Student: The target is CutA, a divalent-cation tolerance protein from Roseobacteraceae. Its sequence is: MTQPPPMGAVGAAKTRGVSARHNLPVDLNTGVTDHPVMHIIDIWVNCPSIDTADAITDALLDQQLIACANRYAPIQSAYVWDGGIQREQEHPLLLKTRADLAQQVEDAVRALHPYDVPPIIRIEATANADYLAWVHAVTRSM

The binder is a nanobody, numbered sequentially along its chain, and it starts as: QVQLVESGGGLVQPGRSLRLSCAASGYNRKIYLMAWYRQAPGKQRELVASITSRRYPKYADSVKGRFTISRDNGKNTVYLQMNSLKPEDTAVYYCNVNLRDYWGQGTQVTVSS

Co-folded model of the target and the binder:
């Protein structure tokens, strides 16, 4: 399971162009204000193939709609469909972004996902402040 | 109704070039990804190249350095510049949008001495 390295990780720092501290949405003029908890959205999408997961990943990164994607090893899924219990291999894809981008992410996933009813599950999460700042820095403005 | 119209194929000698184009119409969603696939007789359709809306390309290993994909977002048109053609590039070439199961007639590319 792969995520981009945290800010300050060795080897790739030149290509990022910003530090995590410069990207925090806090008002630095007040200096002491507790920042409201900034949420990220974890979006889980089960894909029928690696090709689907990679296409979704490429499109979303290209559009700057997500900060990263984690494509997991294949799983065995079990679910009720068409009047019975189905068992299929699927490829889980975890997408990390800002809450205000979640709908645009869903729209792009629907455009690329072959299912009529693709599973697009949103989980609100908090994270360390420097990670949140990085997520905001690498995703598009609204 | 989605229509994909491929053109630019033909019969060429090894080492020559062709430029394919494909226009997409009738597709009601944003086109995030355009791609070229090819299918040789008796084989499965395979991805040749893809390109995102911000023009980030990806290529199959067999064509890297020889083929170039590009797109015109205003015309919903994708292009494939095929240089240094080899007999193994012989196939019907199809374009695709957003990996949907919509296909045109394709355009035949034949590379033969």

Where does it sit?

Tutor: Mainly on two helical stretches of the target. One runs from D51 to Q63 and is rich in aspartate; the other runs from D107 to L112 and leads into a loop at H113. All structures and outcomes here are predictions, untested by experiment.

Student: What does the binder edit S53L do?

Tutor: Predicted binding is much stronger, and this variant becomes the working design. In CDR2, serine hydrogen-bonds to the target's D62 and Q63, whereas leucine rests against Q63. Covering that surface with a well-fitted nonpolar group may be worth more than the serine's bonds.

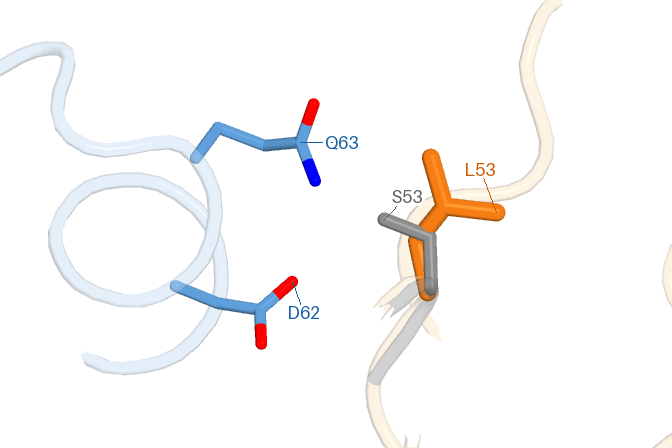
S53L beside target D62 and Q63, with the old side chain gray, the new one orange and target residues blue. The close-ups each come from a single predicted structure, whose polar contacts are dashed; the text counts only contacts that most of the models share.

Student: And R54L, next door?

Tutor: That is expected to hurt. Arginine lies against the target's D62 and hydrogen-bonds to it and to Q64. With leucine, the nanobody docks differently, placing this residue by target D51 and A55. The working design keeps R54.

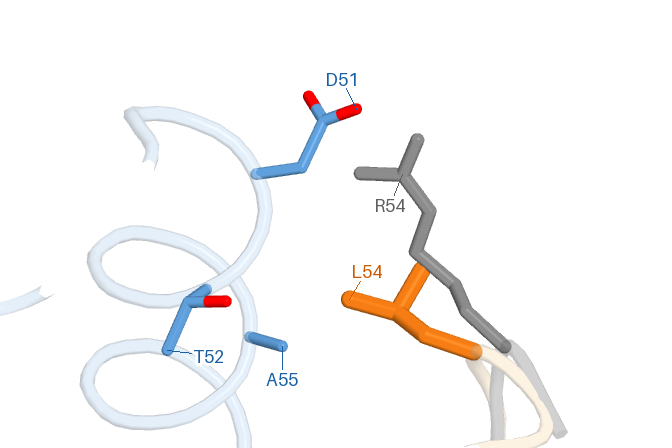
R54L near target D51, T52 and A55, with the old binder superimposed on the new pose.

Student: What about T52Y in the same loop?

Tutor: The modelled interface deteriorates sharply. The binder's threonine touches and hydrogen-bonds to the target's D62, while the variant has no reliable placement. The larger ring may be hard to accommodate in the loop as it stands.

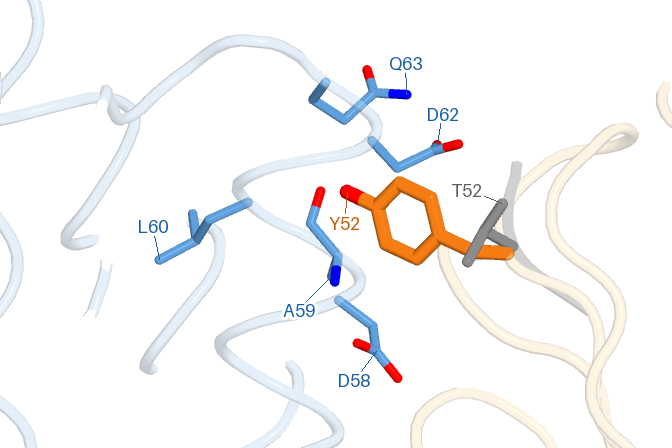
T52Y overlaid on the earlier pose, near target D58, A59, D62 and Q63.

Student: How does N98D fare in CDR3?

Tutor: Predicted binding is much weaker. Asparagine sits against the target's L112; aspartate meets Q63 instead, and binder R54 loses its hydrogen bond to the backbone of target D62. A charge is probably unwelcome beside the nonpolar L112.

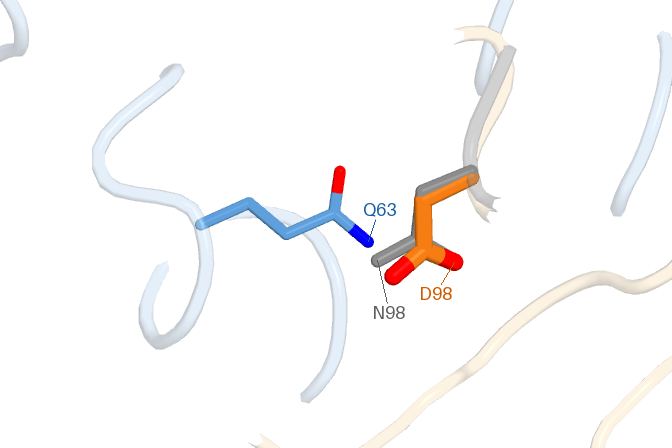
N98D and target Q63, with the old binder superimposed on the new pose.

Student: Suppose K58M, L99F and R100W come together?

Tutor: They are expected to hurt badly. In the working design, K58 forms a salt bridge with target D58, L99 touches target A55, and R100 hydrogen-bonds to the backbone of target H113. The variant, with two positive charges gone and two rings added, cannot be placed confidently, and no one edit can be blamed.

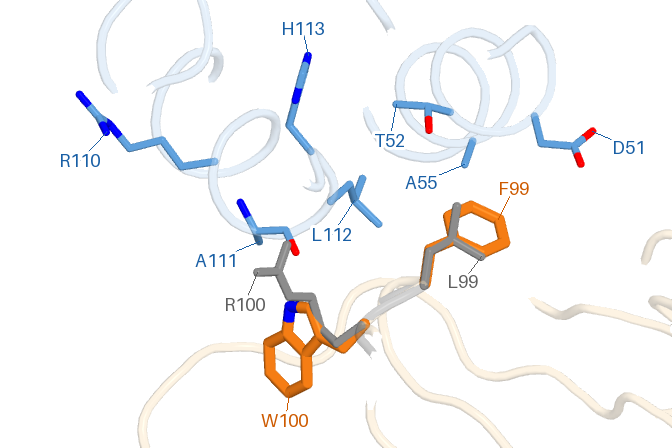
L99F and R100W overlaid on the earlier pose, with target residues including A55 and H113.

Student: And K58H alone?

Tutor: Predicted binding falls steeply. No dependable pose remains. Histidine is shorter than lysine and mostly neutral, so it probably cannot maintain the salt bridge to the target's D58.

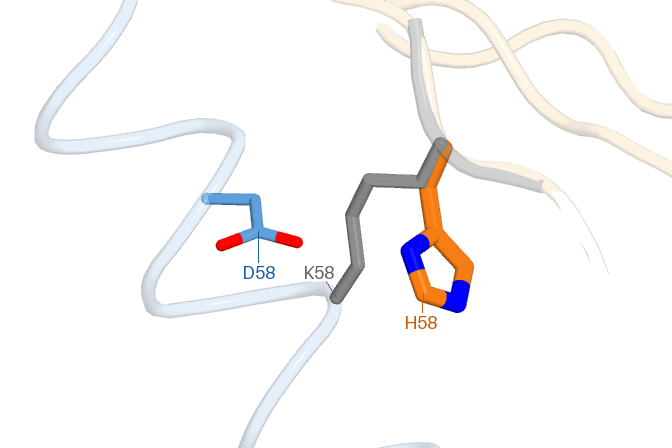
K58H overlaid on the earlier pose, beside target D58.

Student: What happens with L99G?

Tutor: The modelled interface deteriorates greatly. Leucine covers the target's A55, while glycine makes no lasting contact. Removing the side chain likely gives up nonpolar packing and may loosen CDR3.

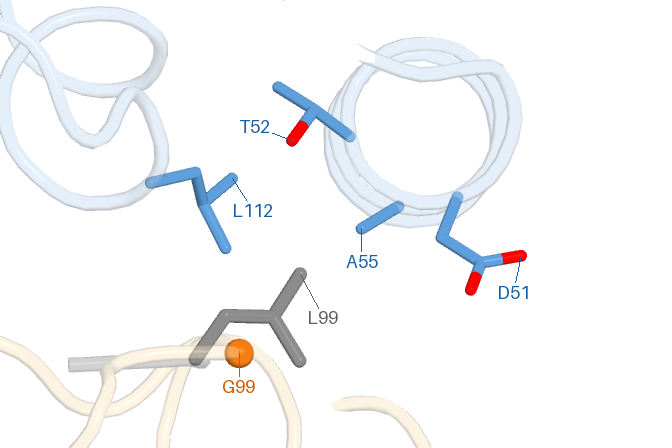
L99G with target D51, T52, A55 and L112.

Student: What about Y32N, in CDR1?

Tutor: It is expected to hurt a great deal. Tyrosine spans both target helices, touching A59, Q63, A108 and A111; asparagine only hydrogen-bonds to Q63. Binder R100 gains a bond to the backbone of target L112, while binder R54 loses its bond to that of D62. A small amide seems a poor substitute for the broad ring.

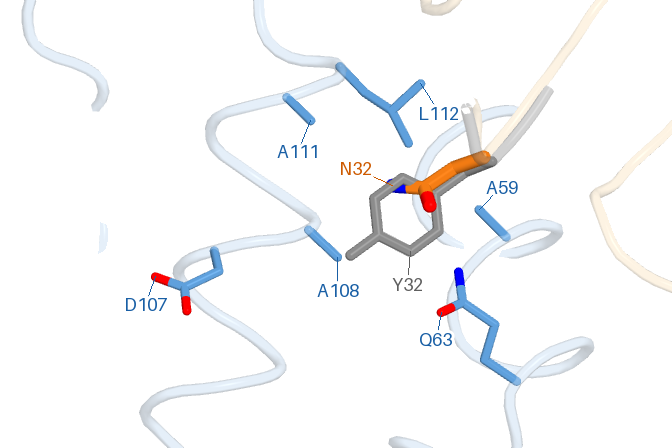
Y32N among target A59, Q63, D107, A108, A111 and L112.

Student: And Y27I, Y32R and T52D as a set?

Tutor: Predicted binding is far weaker. Binder Y27 only grazes target A111, but Y32 bridges the helices and T52 bonds to target D62. The variant finds no convincing pose. Arginine among alanines and aspartate facing aspartate are both plausible causes, though they cannot be separated.

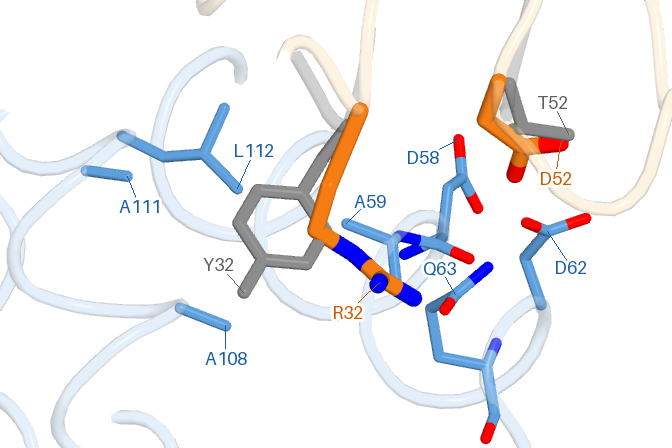
Y32R and T52D overlaid on the earlier pose, with target residues including D62, Q63 and A111.

Student: What comes of combining T52Y, R54L and R55G?

Tutor: The modelled interface improves, and all three enter the working design. Y52 trades threonine's hydrogen bond for a broad contact across target A55, D58, A59 and D62. L54 lacks arginine's bond to target Q64, but keeps a backbone bond to D62 and leans on D62 and Q63. Position 55 only brushes D62, before and after. Elsewhere, binder Y56 gains contact with target D58, and binder Y32 exchanges target A59 for L112.

T52Y and R54L are each expected to hurt alone, so context matters. Glycine may give the loop freedom to seat them, but no variant isolates its part.

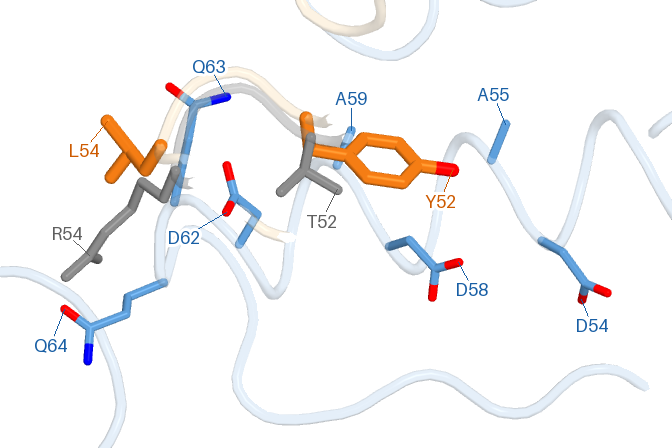
T52Y and R54L with target residues including A55, D58, A59, D62 and Q63.

Student: How does L33F do on that background?

Tutor: Predicted binding drops a long way. Leucine nestles against the target's L112, which phenylalanine hardly reaches despite its size. Binder Y27 gains a bond to the backbone of target A111, and binder R29 meets target R110, but these apparently do not offset a poorly fitting ring.

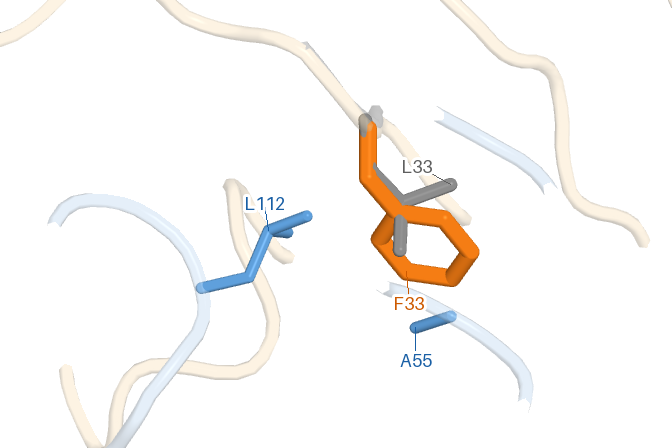
L33F beside target A55 and L112.

Student: And L53I?

Tutor: It is expected to hurt considerably. Both residues bond through their backbone to the target's D62 and rest on Q63, so the contacts do not explain it. Isoleucine branches closer to the backbone, which might strain the loop.

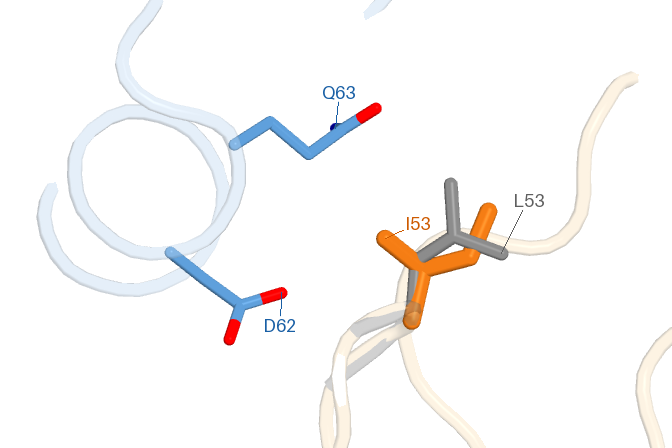
L53I beside target D62 and Q63.

Student: What about K30R, Y32D and Y56W?

Tutor: The modelled interface deteriorates severely. Beforehand, binder K30 skims target Q63 and A111, Y32 covers target Q63, A108, A111 and L112, and Y56 lies on target D58 and D62, with a backbone bond to the latter. Afterwards there is no trustworthy pose. Aspartate on a largely nonpolar patch is a suspect, but the other edits may contribute.

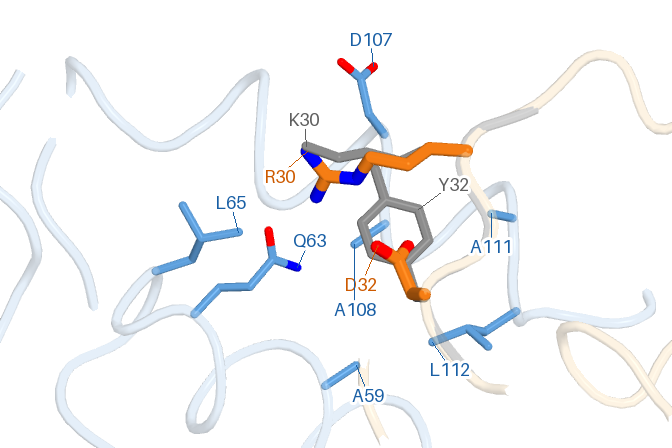
Y32D and K30R overlaid on the earlier pose, with target residues including Q63, A108, A111 and L112.

Student: What does P57A do?

Tutor: It is expected to help, and the working design takes it on. Neither proline nor alanine holds a steady contact with the target, so contacts offer no explanation. Releasing proline's backbone constraint might let the binder's neighbouring Y56 and K58 settle more comfortably.

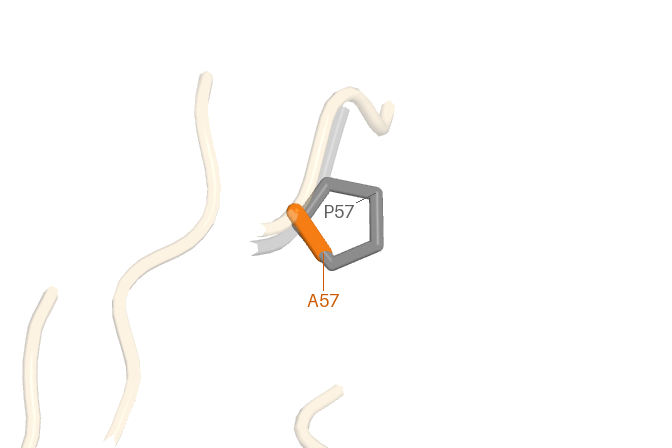
P57A, with no target residue near enough to be drawn.

Student: And N98K?

Tutor: Predicted binding is much weaker. Asparagine now touches the target's A111 and L112, while the lysine variant cannot be placed with confidence. Taken with N98D, this suggests that the spot suits neither charge.

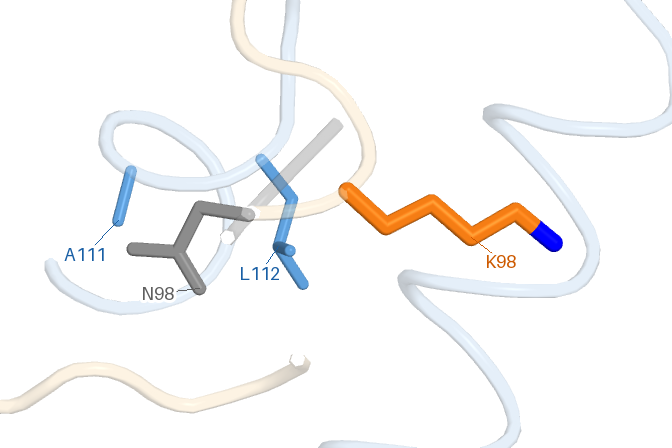
N98K overlaid on the earlier pose, beside target A111 and L112.

Student: How about Y32T, Y52R and K58R?

Tutor: Together they are expected to hurt heavily. Binder Y32 covers target Q63 and the helix around A111, Y52 lies along target A55 to D62, and K58 pairs with target D58. No reliable pose emerges for the variant. Losing both rings may be the cause, though arginine at 58 is never examined alone.

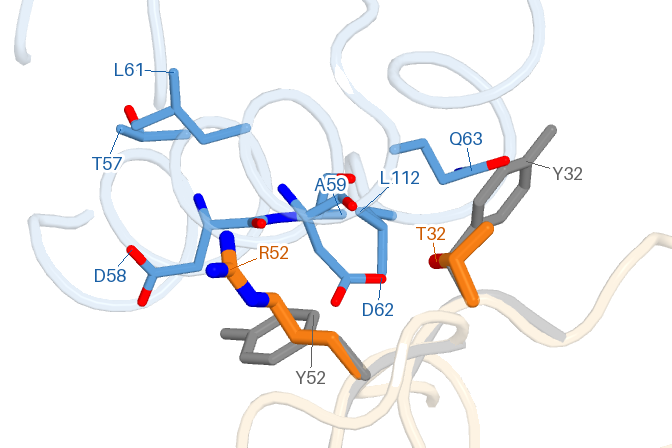
Y52R and Y32T overlaid on the earlier pose, with target residues including D58, D62, Q63 and L112.

Student: And Y32F, L53R and L54D?

Tutor: The modelled interface deteriorates markedly. The variant has no well-defined placement. Position 32 keeps its ring but loses the hydroxyl, and two leucines that rest on target Q63 and bond through their backbones to D62 become charged. Repulsion between binder D54 and target D62 is plausible, but the effects are entangled.

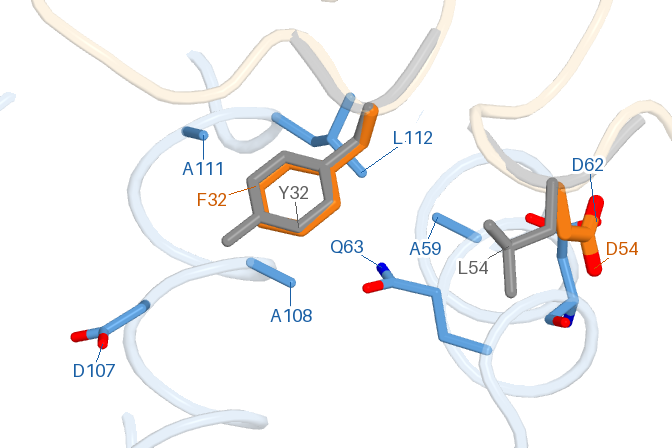
Y32F and L54D overlaid on the earlier pose, with target residues including D62, Q63, A108 and A111.

Student: Which design comes out best overall?

Tutor: The one carrying T52Y, S53L, R54L, R55G and P57A, all in CDR2. Its predicted binding is much stronger than at the start, and its interface is modelled with confidence. Its sequence is: QVQLVESGGGLVQPGRSLRLSCAASGYNRKIYLMAWYRQAPGKQRELVASIYLLGYAKYADSVKGRFTISRDNGKNTVYLQMNSLKPEDTAVYYCNVNLRDYWGQGTQVTVSS

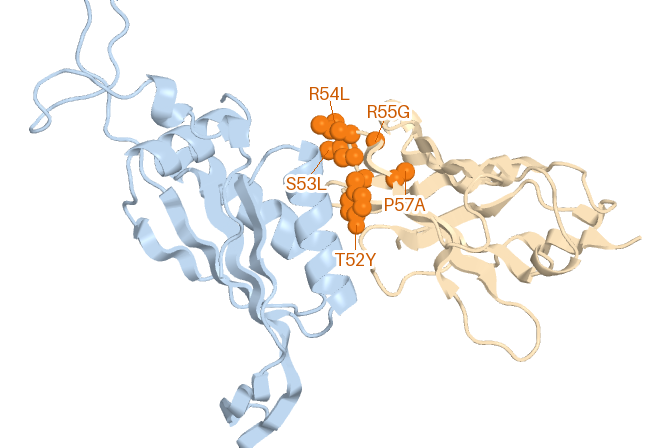
The final complex, with the target pale blue, the binder pale orange and side chains that differ from the start as orange spheres.

Student: So what does this target want from a binder?

Tutor: Along the target's acidic helix, the predictions favor aromatic and nonpolar cover from binder Y52, L53, L54 and Y56, while the backbone of residues 53 to 56 hydrogen-bonds to target D62. Y52 and L54 are favored as a package with G55, and alanine is preferred to proline at 57. Binder K58 supplies the positive partner for target D58, and L99 covers target A55.

On the other helix, they favor binder Y32 reaching across from target Q63 to A108, A111 and L112, with binder L33 and a neutral N98 against L112. Binder R29 and R100 add hydrogen bonds to the target's backbone, though neither is edited alone.

The predictions argue against small polar residues at binder position 32, either charge at 98, histidine at 58 and glycine at 99. Shape appears to count as much as hydrophobicity, since even L33F and L53I are expected to hurt greatly.